Recognition of a Sphingomonadales cupin protein by a nanobody

The surface covered by this nanobody belongs to a cupin domain-containing protein from Sphingomonadales. It is built mainly of β-strands and loops, with a short helical segment. The strands present aliphatic and tryptophan side chains among charged ones, and the loops are rich in acidic residues.

Target sequence: MTIVCFGSLDPAGVDAGPASDRIVSGDPRATLWVYHESEDGRFSAGVWQCTPGRWRIACEEQEYCHILSGSGAVISSDGRRFSITAGDQFVVPSGFVGEWEVVETMKKNWVVMLP

Starting nanobody: DVQLVESGGGLVQPGGSLRLSCAASGRTISDDAVGWFRQAPGKEREFVVAINAKGYTRDAVSLEGRFTISRDNAKNTVYLQINSLRPEDTAVYYCASWSGSFYTGSNGDIGVDYWGQGTLVTVSS

The predicted pose of the binder on its target:
Amino acid sequence: MTIVCFGSLDPAGVDAGPASDRIVSGDPRATLWVYHESEDGRFSAGVWQCTPGRWRIACEEQEYCHILSGSGAVISSDGRRFSITAGDQFVVPSGFVGEWEVVETMKKNWVVMLP
Amino acid sequence: DVQLVESGGGLVQPGGSLRLSCAASGRTISDDAVGWFRQAPGKEREFVVAINAKGYTRDAVSLEGRFTISRDNAKNTVYLQINSLRPEDTAVYYCASWSGSFYTGSNGDIGVDYWGQGTLVTVSS
Repeated sequence: MTIVCFGSLDPAGVDAGPASDRIVSGDPRATLWVYHESEDGRFSAGVWQCTPGRWRIACEEQEYCHILSGSGAVISSDGRRFSITAGDQFVVPSGFVGEWEVVETMKKNWVVMLP
Repeated sequence: DVQLVESGGGLVQPGGSLRLSCAASGRTISDDAVGWFRQAPGKEREFVVAINAKGYTRDAVSLEGRFTISRDNAKNTVYLQINSLRPEDTAVYYCASWSGSFYTGSNGDIGVDYWGQGTLVTVSS
């Protein structure tokens, strides 16, 4: 068994929504690159990119995010806006309900753990 | 082309059980992740349960383990067993498939490659 080096891989990108019935505004289109996934699929890591727009999220996973480029916000269900931009690191905890907004095309590294 | 066809929906009594089927054609789904989603009247489509190519399963925590997915690769078919049915389980149930991974993005249904047409489950009061 060895470590998984993202720089040594070239996974195919997959369309990652968001689903049209969740879109609040704009025409956001996400691409997902999965660099690692455990055999049971509960732990994974990769890269994500999304064009401008705003959509509703309801998260069952815990997700670590490291924003590489772009700008936007995460908005909680009570309306609080958490601005995010390149360099920011945060966790979207399991059970979070709110919205994701992309203002400038956003790219992030992510790690998720499914329940 | 590629089709996912759900069957087995209908009217059931509270506390009852129901088994839904999702038969795939035009593509062998043995290497896919396959899952079930549902949409109740006036609500967003929500994740129910999924199975990956290796047979590991994941379910929505809020559903309390009442929903069990299984896979029969010889029949290119996936099943959803629904137990202890409640009126709030009334919804259209959709089969979905995507490329091998459980992670579907930040909102749980991103990246679905193929959707079925849905089958209605009604739980009477």

All structures and binding outcomes described here come from computation, not measurement. Residues are numbered sequentially along each chain, without an antibody numbering scheme.

In the starting complex, the nanobody's CDR2 loop meets target E39, D40, E60 and L114, while CDR3 reaches target R22, E37, I57, E63 and V112. Framework E44 forms salt bridges with target R22 and R56. Each step mutates the template, meaning the best nanobody so far, and is compared with it.

1. Y56R in CDR2 and F102Y in CDR3 together rank lower. In the template, Y56 rests against target E39 and D40, while F102 touches target G41 and L114 and hydrogen-bonds through its backbone to E37. The variant cannot be placed reliably, so neither mutation can be singled out, and both are dropped.

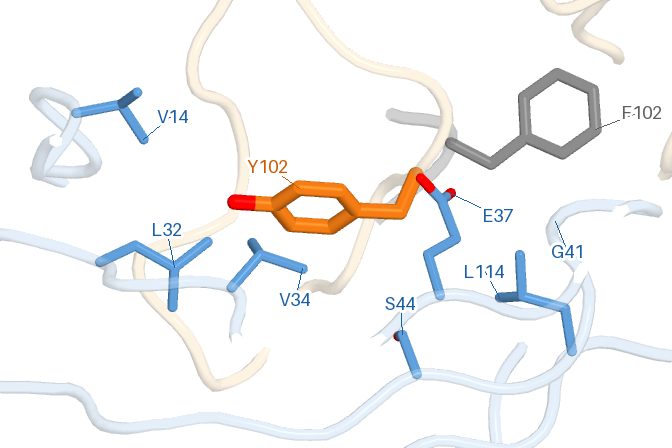
F102Y, with the old side chain gray, the new one orange, and target residues including E37, G41 and L114 blue. Throughout, dashed lines are the polar contacts of just the one model drawn; the text follows the consensus of the predictions, so the two can differ.

2. S101D in CDR3 is predicted to weaken binding. The serine only grazes target V34 and E37. No dependable pose emerges for the variant, but a carboxylate would plausibly be unwelcome between a hydrocarbon side chain and another acid. The template keeps serine.

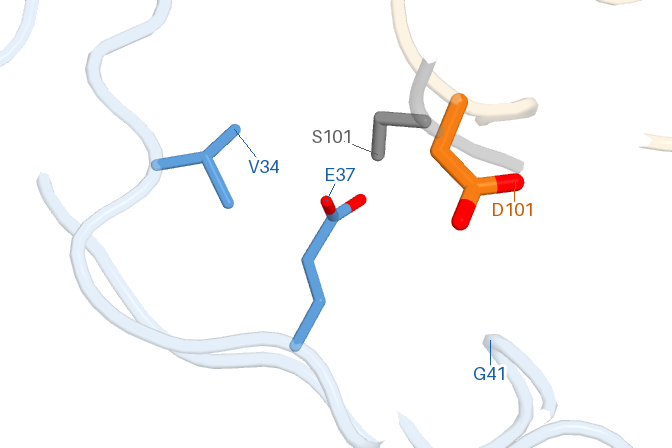
S101D beside target V34, E37 and G41.

3. N107V in CDR3 underperforms in silico and is discarded. The asparagine lies against target I57, a seemingly suitable neighbor for valine. The variant's binding mode is uncertain, and the contacts do not explain the loss.

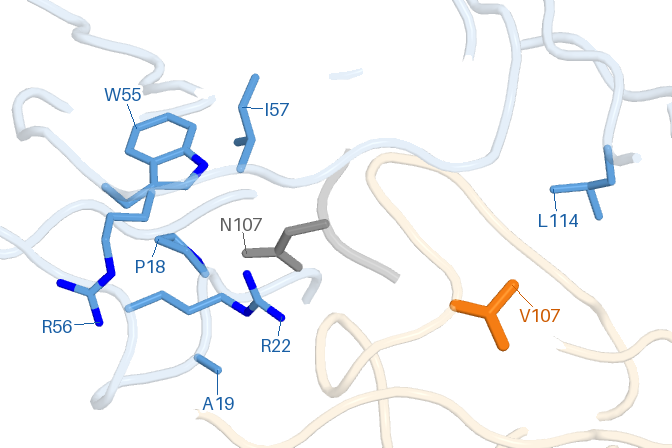
N107V, superimposed on the template's pose, near target R22, R56 and I57.

4. Combining K54H in CDR2 with N107E in CDR3 is predicted to destabilize the complex. The template's K54 brushes target E39, and its N107 touches target I57. Both mutations make the binder more negative, which may be costly against an acidic surface, but there is no reliable pose to confirm this. Neither is kept.

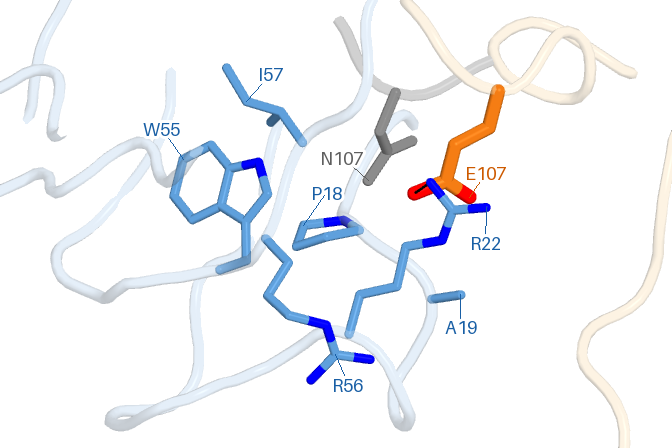
N107E with target R22, W55, R56 and I57.

5. G100A in CDR3 ranks higher. Glycine has no consistent partner, whereas the alanine methyl group meets target V14. Binder S106 also gains contact with target I57 and a hydrogen bond to E61. Added nonpolar burial and a less flexible loop may both contribute. This variant becomes the template.

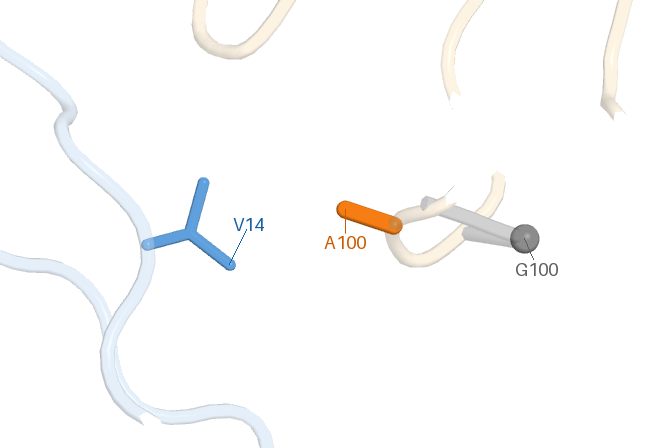
G100A next to target V14.

6. With R58T in CDR2 and G105A in CDR3, the nanobody is predicted to bind more weakly. Arginine lies against target L114, while the shorter threonine scarcely reaches L114 and P115. Position 105 only skims target E61 in either form. Nearby, binder N52 and Y56 lose their hold on target E39, although Y56 picks up target R42. Looser CDR2 packing is a plausible cause, but the mutations are not tested apart. The template stands.

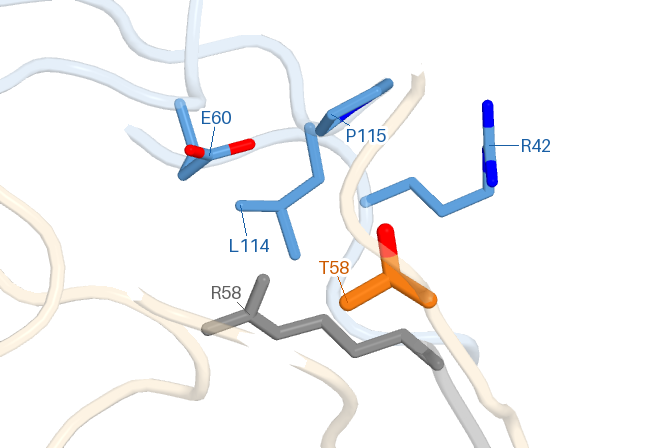
R58T among target R42, E60, L114 and P115.

7. The CDR3 pair S101V and N107G ranks far lower and is dropped. In the template, S101 contacts target V34, and N107 contacts target R22 and I57. Valine adds a branch close to the backbone and glycine removes a side chain, but without a trustworthy pose the cause remains open.

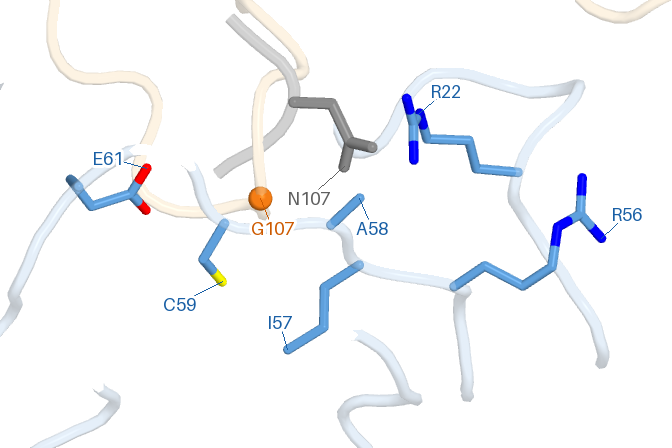
N107G near target R22, I57, A58 and E61.

8. R58F in CDR2, with T104Y and I110F in CDR3, is predicted to strengthen binding greatly. F58 retains the contact with target L114 and adds P115. Where T104 has no regular partner, Y104 lies against target L32, E63, W110 and V112 and hydrogen-bonds to E63 and K108. Binder I110 reaches only target A16, but F110 also covers G17, P18, A30 and W55. The pose shifts, bringing framework R45 into a salt bridge with target D21 and framework F47 against target E60. Broad rings appear to suit these nonpolar patches, with tyrosine also serving the adjacent charges, although the gain cannot be apportioned. All three mutations enter the template.

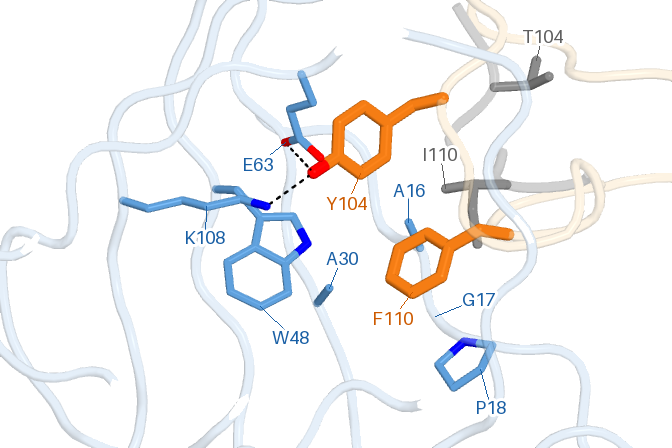
I110F and T104Y with target A16, P18, A30, W48, E63 and K108.

9. N107G and G108L in CDR3 together outperform the template in silico. Position 107 gives up contact with target R22, I57 and the R56 backbone, and instead forms a backbone hydrogen bond to target E61. L108 settles against target E60 and E61, where glycine has no steady contact. Binder Y103 gains target W48 and a hydrogen bond to K108, and now occupies the site around target L32 and E63, while binder Y104 lies on target L114. N107G also appears in step 7, so its effect may depend on the surrounding loop. The pair is carried forward.

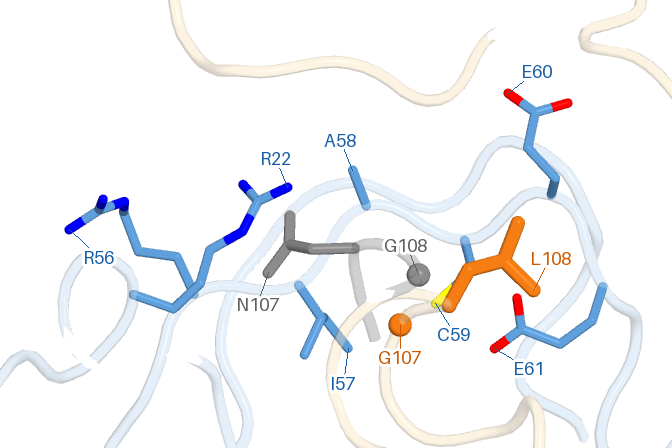
N107G and G108L with target R22, I57, E60 and E61.

10. K54Y in CDR2, with the CDR3 reversions G107N and F110I, ranks lower. Y54 extends from target D40 across E37, E39 and G41, hydrogen-bonding to E37, and N107 recovers target R22 and I57. However, I110 retains only target A16, and binder Y103 loses target W48 and K108. These losses seem to outweigh the new contacts, and the template is unchanged.

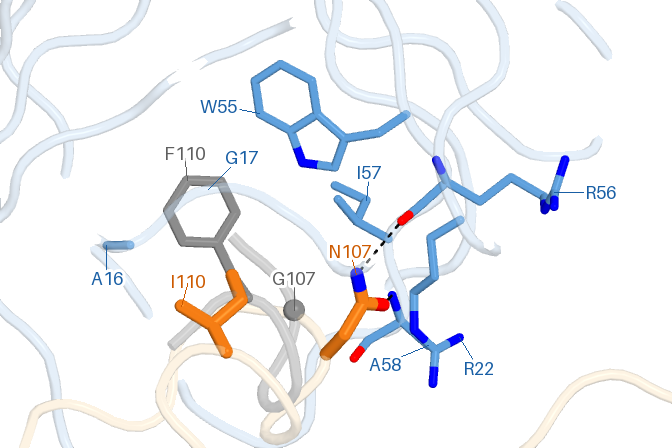
F110I and G107N with target A16, G17, R22, W55 and I57.

11. F58L in CDR2 plus G105D in CDR3 is predicted to destabilize the complex severely. Leucine keeps target L114 but loses P115. Unlike the lightly engaged glycine, D105 hydrogen-bonds to target W48 and pairs with K108, yet it also sits close to the negative E63. Binder Y103 loses its hydrogen bonds to target E63 and K108, suggesting that the new salt bridge disrupts a better arrangement. Either mutation may contribute, and neither is kept.

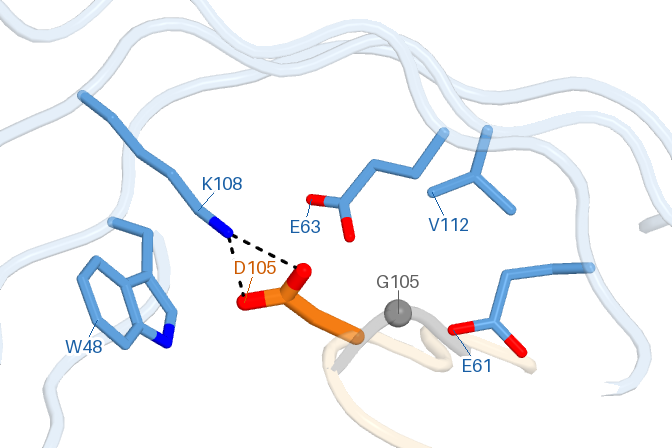
G105D among target W48, E61, E63 and K108.

12. S106G in CDR3 leaves the ranking essentially unchanged. Serine hydrogen-bonds to target K108 and, through its backbone, to E61 and E63. Glycine preserves only the bond to E61, so the serine hydroxyl seems to add little. The template retains S106.

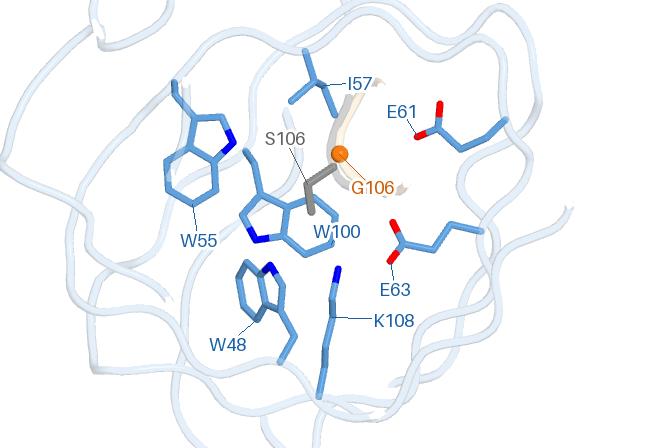
S106G near target E61, E63 and K108.

13. A variant carrying N52T and Y56E in CDR2 and F102H in CDR3 is predicted to bind far more weakly. In the template, N52 bonds to the backbone of target D40, and F102 covers target V34. Y56 lies against target R42 and L114 and hydrogen-bonds to R42 and the P115 backbone. The variant has no well-defined pose, though lost ring packing and an added acid near an acidic loop are plausible costs. It is set aside.

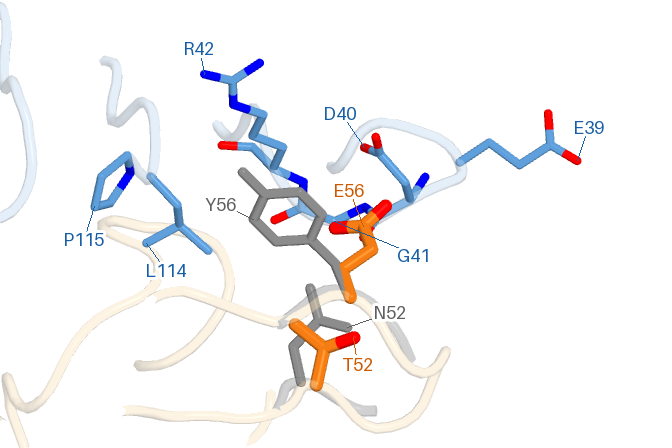
Y56E and N52T, superimposed on the template's pose, with target D40, R42, L114 and P115.

14. F110I alone, in CDR3, ranks far lower. Isoleucine holds target A16 and P18 but loses G17, A30, W48 and W55, and binder Y103 loses its bond to target K108. This isolates the value of the phenylalanine, whose ring apparently spans a patch too wide for isoleucine. The smaller decline in step 10 suggests partial compensation by the other mutations there. F110 stays.

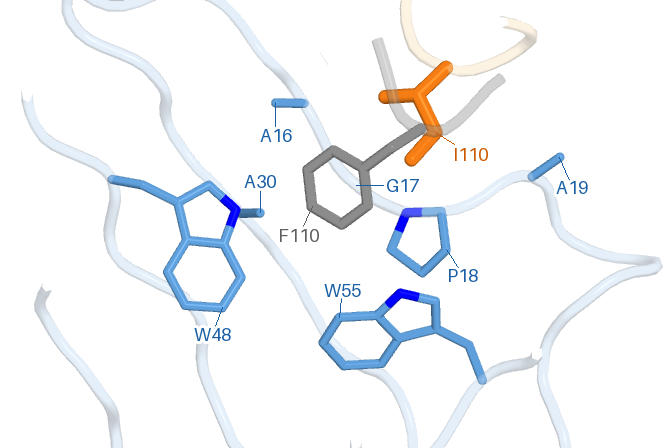
F110I with target A16, P18, A30, W48 and W55.

15. K54D in CDR2 is predicted to weaken binding sharply. Lysine rests against target D40, whereas aspartate hardly reaches target E39. Farther away, the salt bridge from framework E44 to target R22 disappears, as do CDR3 backbone bonds to target E61 and E63. Repulsion from the acidic loop probably unsettles the wider interface, and lysine is retained.

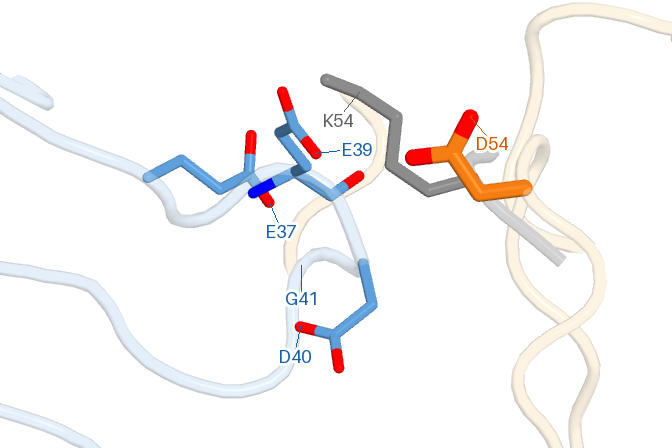
K54D facing target E37, E39, D40 and G41.

16. Y56M in CDR2 with F102K in CDR3 underperforms by a wide margin in silico. Methionine cannot reproduce the tyrosine's hydrogen bonds to target R42 and P115, and lysine brings a charge to the position facing target V34. Both explanations are tentative, since the variant cannot be positioned with confidence. The template stands.

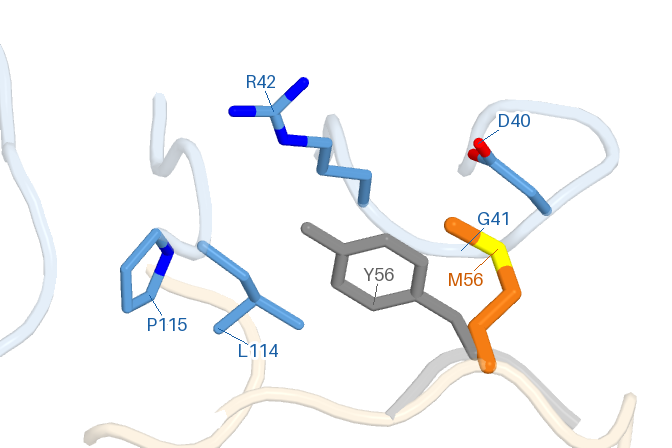
Y56M, superimposed on the template's pose, near target R42, L114 and P115.

17. D109I in CDR3 is predicted to destabilize the complex greatly. Both side chains touch target R22, but only aspartate forms a salt bridge with it. Binder Y103 also slips away from target L32 and W48. Packing alone appears unable to replace the charge pair, and D109 is kept.

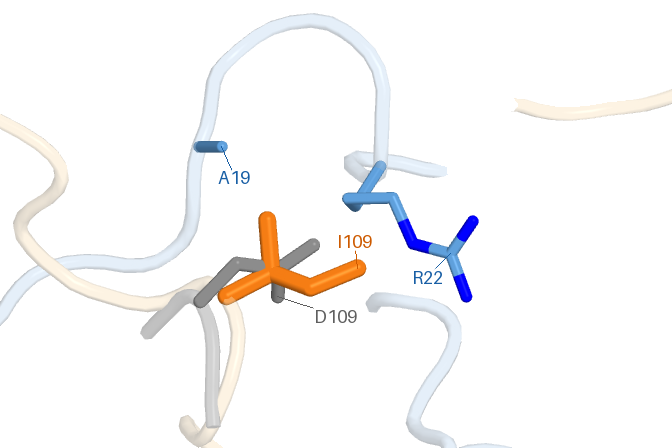
D109I beside target A19 and R22.

18. S101M in CDR3 ranks about level with the template. Methionine lies against target V14, L32 and V34, which serine only grazes, while binder S106 loses its backbone bond to target E61. The gain and loss may cancel, and the mutation is not adopted.

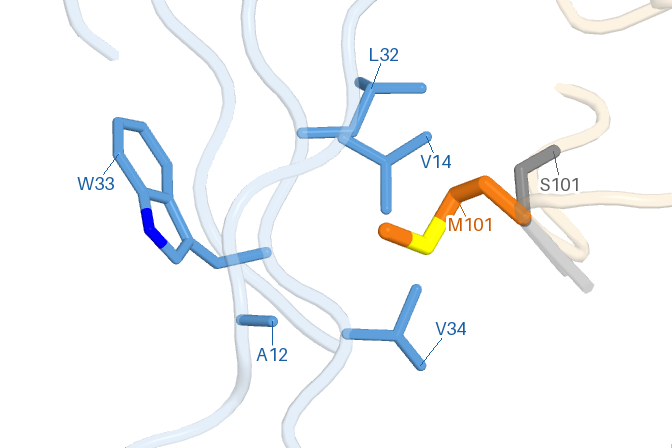
S101M with target V14, L32 and V34.

The best design is the template from step 9, carrying R58F, G100A, T104Y, N107G, G108L and I110F. It ranks far higher than the starting nanobody, and its interface is predicted with confidence.

Final nanobody: DVQLVESGGGLVQPGGSLRLSCAASGRTISDDAVGWFRQAPGKEREFVVAINAKGYTFDAVSLEGRFTISRDNAKNTVYLQINSLRPEDTAVYYCASWSASFYYGSGLDFGVDYWGQGTLVTVSS

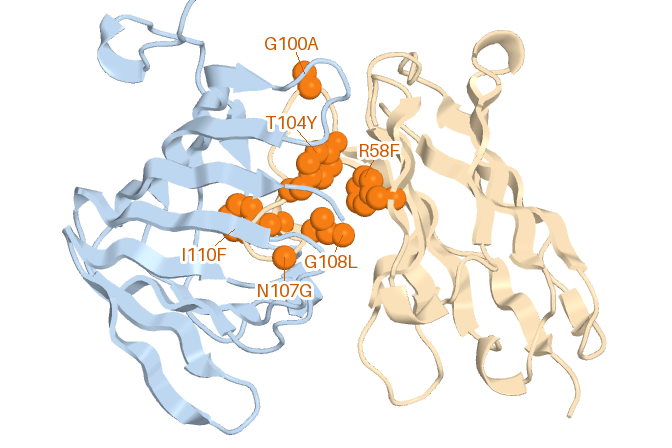
The whole final complex, with the target pale blue, the binder pale orange, and side chains that differ from the start as orange spheres.

Against this target, the predictions favor aromatic side chains on the nonpolar patches. The clearest case is binder F110, which spans the surface from target A16 and P18 to W48 and W55. Binder Y103 combines ring packing with hydrogen bonds to target E63 and K108. Binder Y56, F58 and Y104 gather around target L114, and binder F102 covers target V34, although none of these is tested alone. Within CDR3, the predictions also prefer alanine to glycine at 100 and favor G107 paired with L108. Glycine at 106 and methionine at 101 are tolerated without benefit.

Around this core, the models favor matched charges: an acid at binder 109 for target R22, accompanied by salt bridges from framework E44 and R45. They disfavor an acid at binder 54 or 101, near the target's acidic stretch from E37 to D40, and possibly at 105, beside target E63. They also disfavor trading the established rings for smaller or charged side chains, even when new contacts appear elsewhere.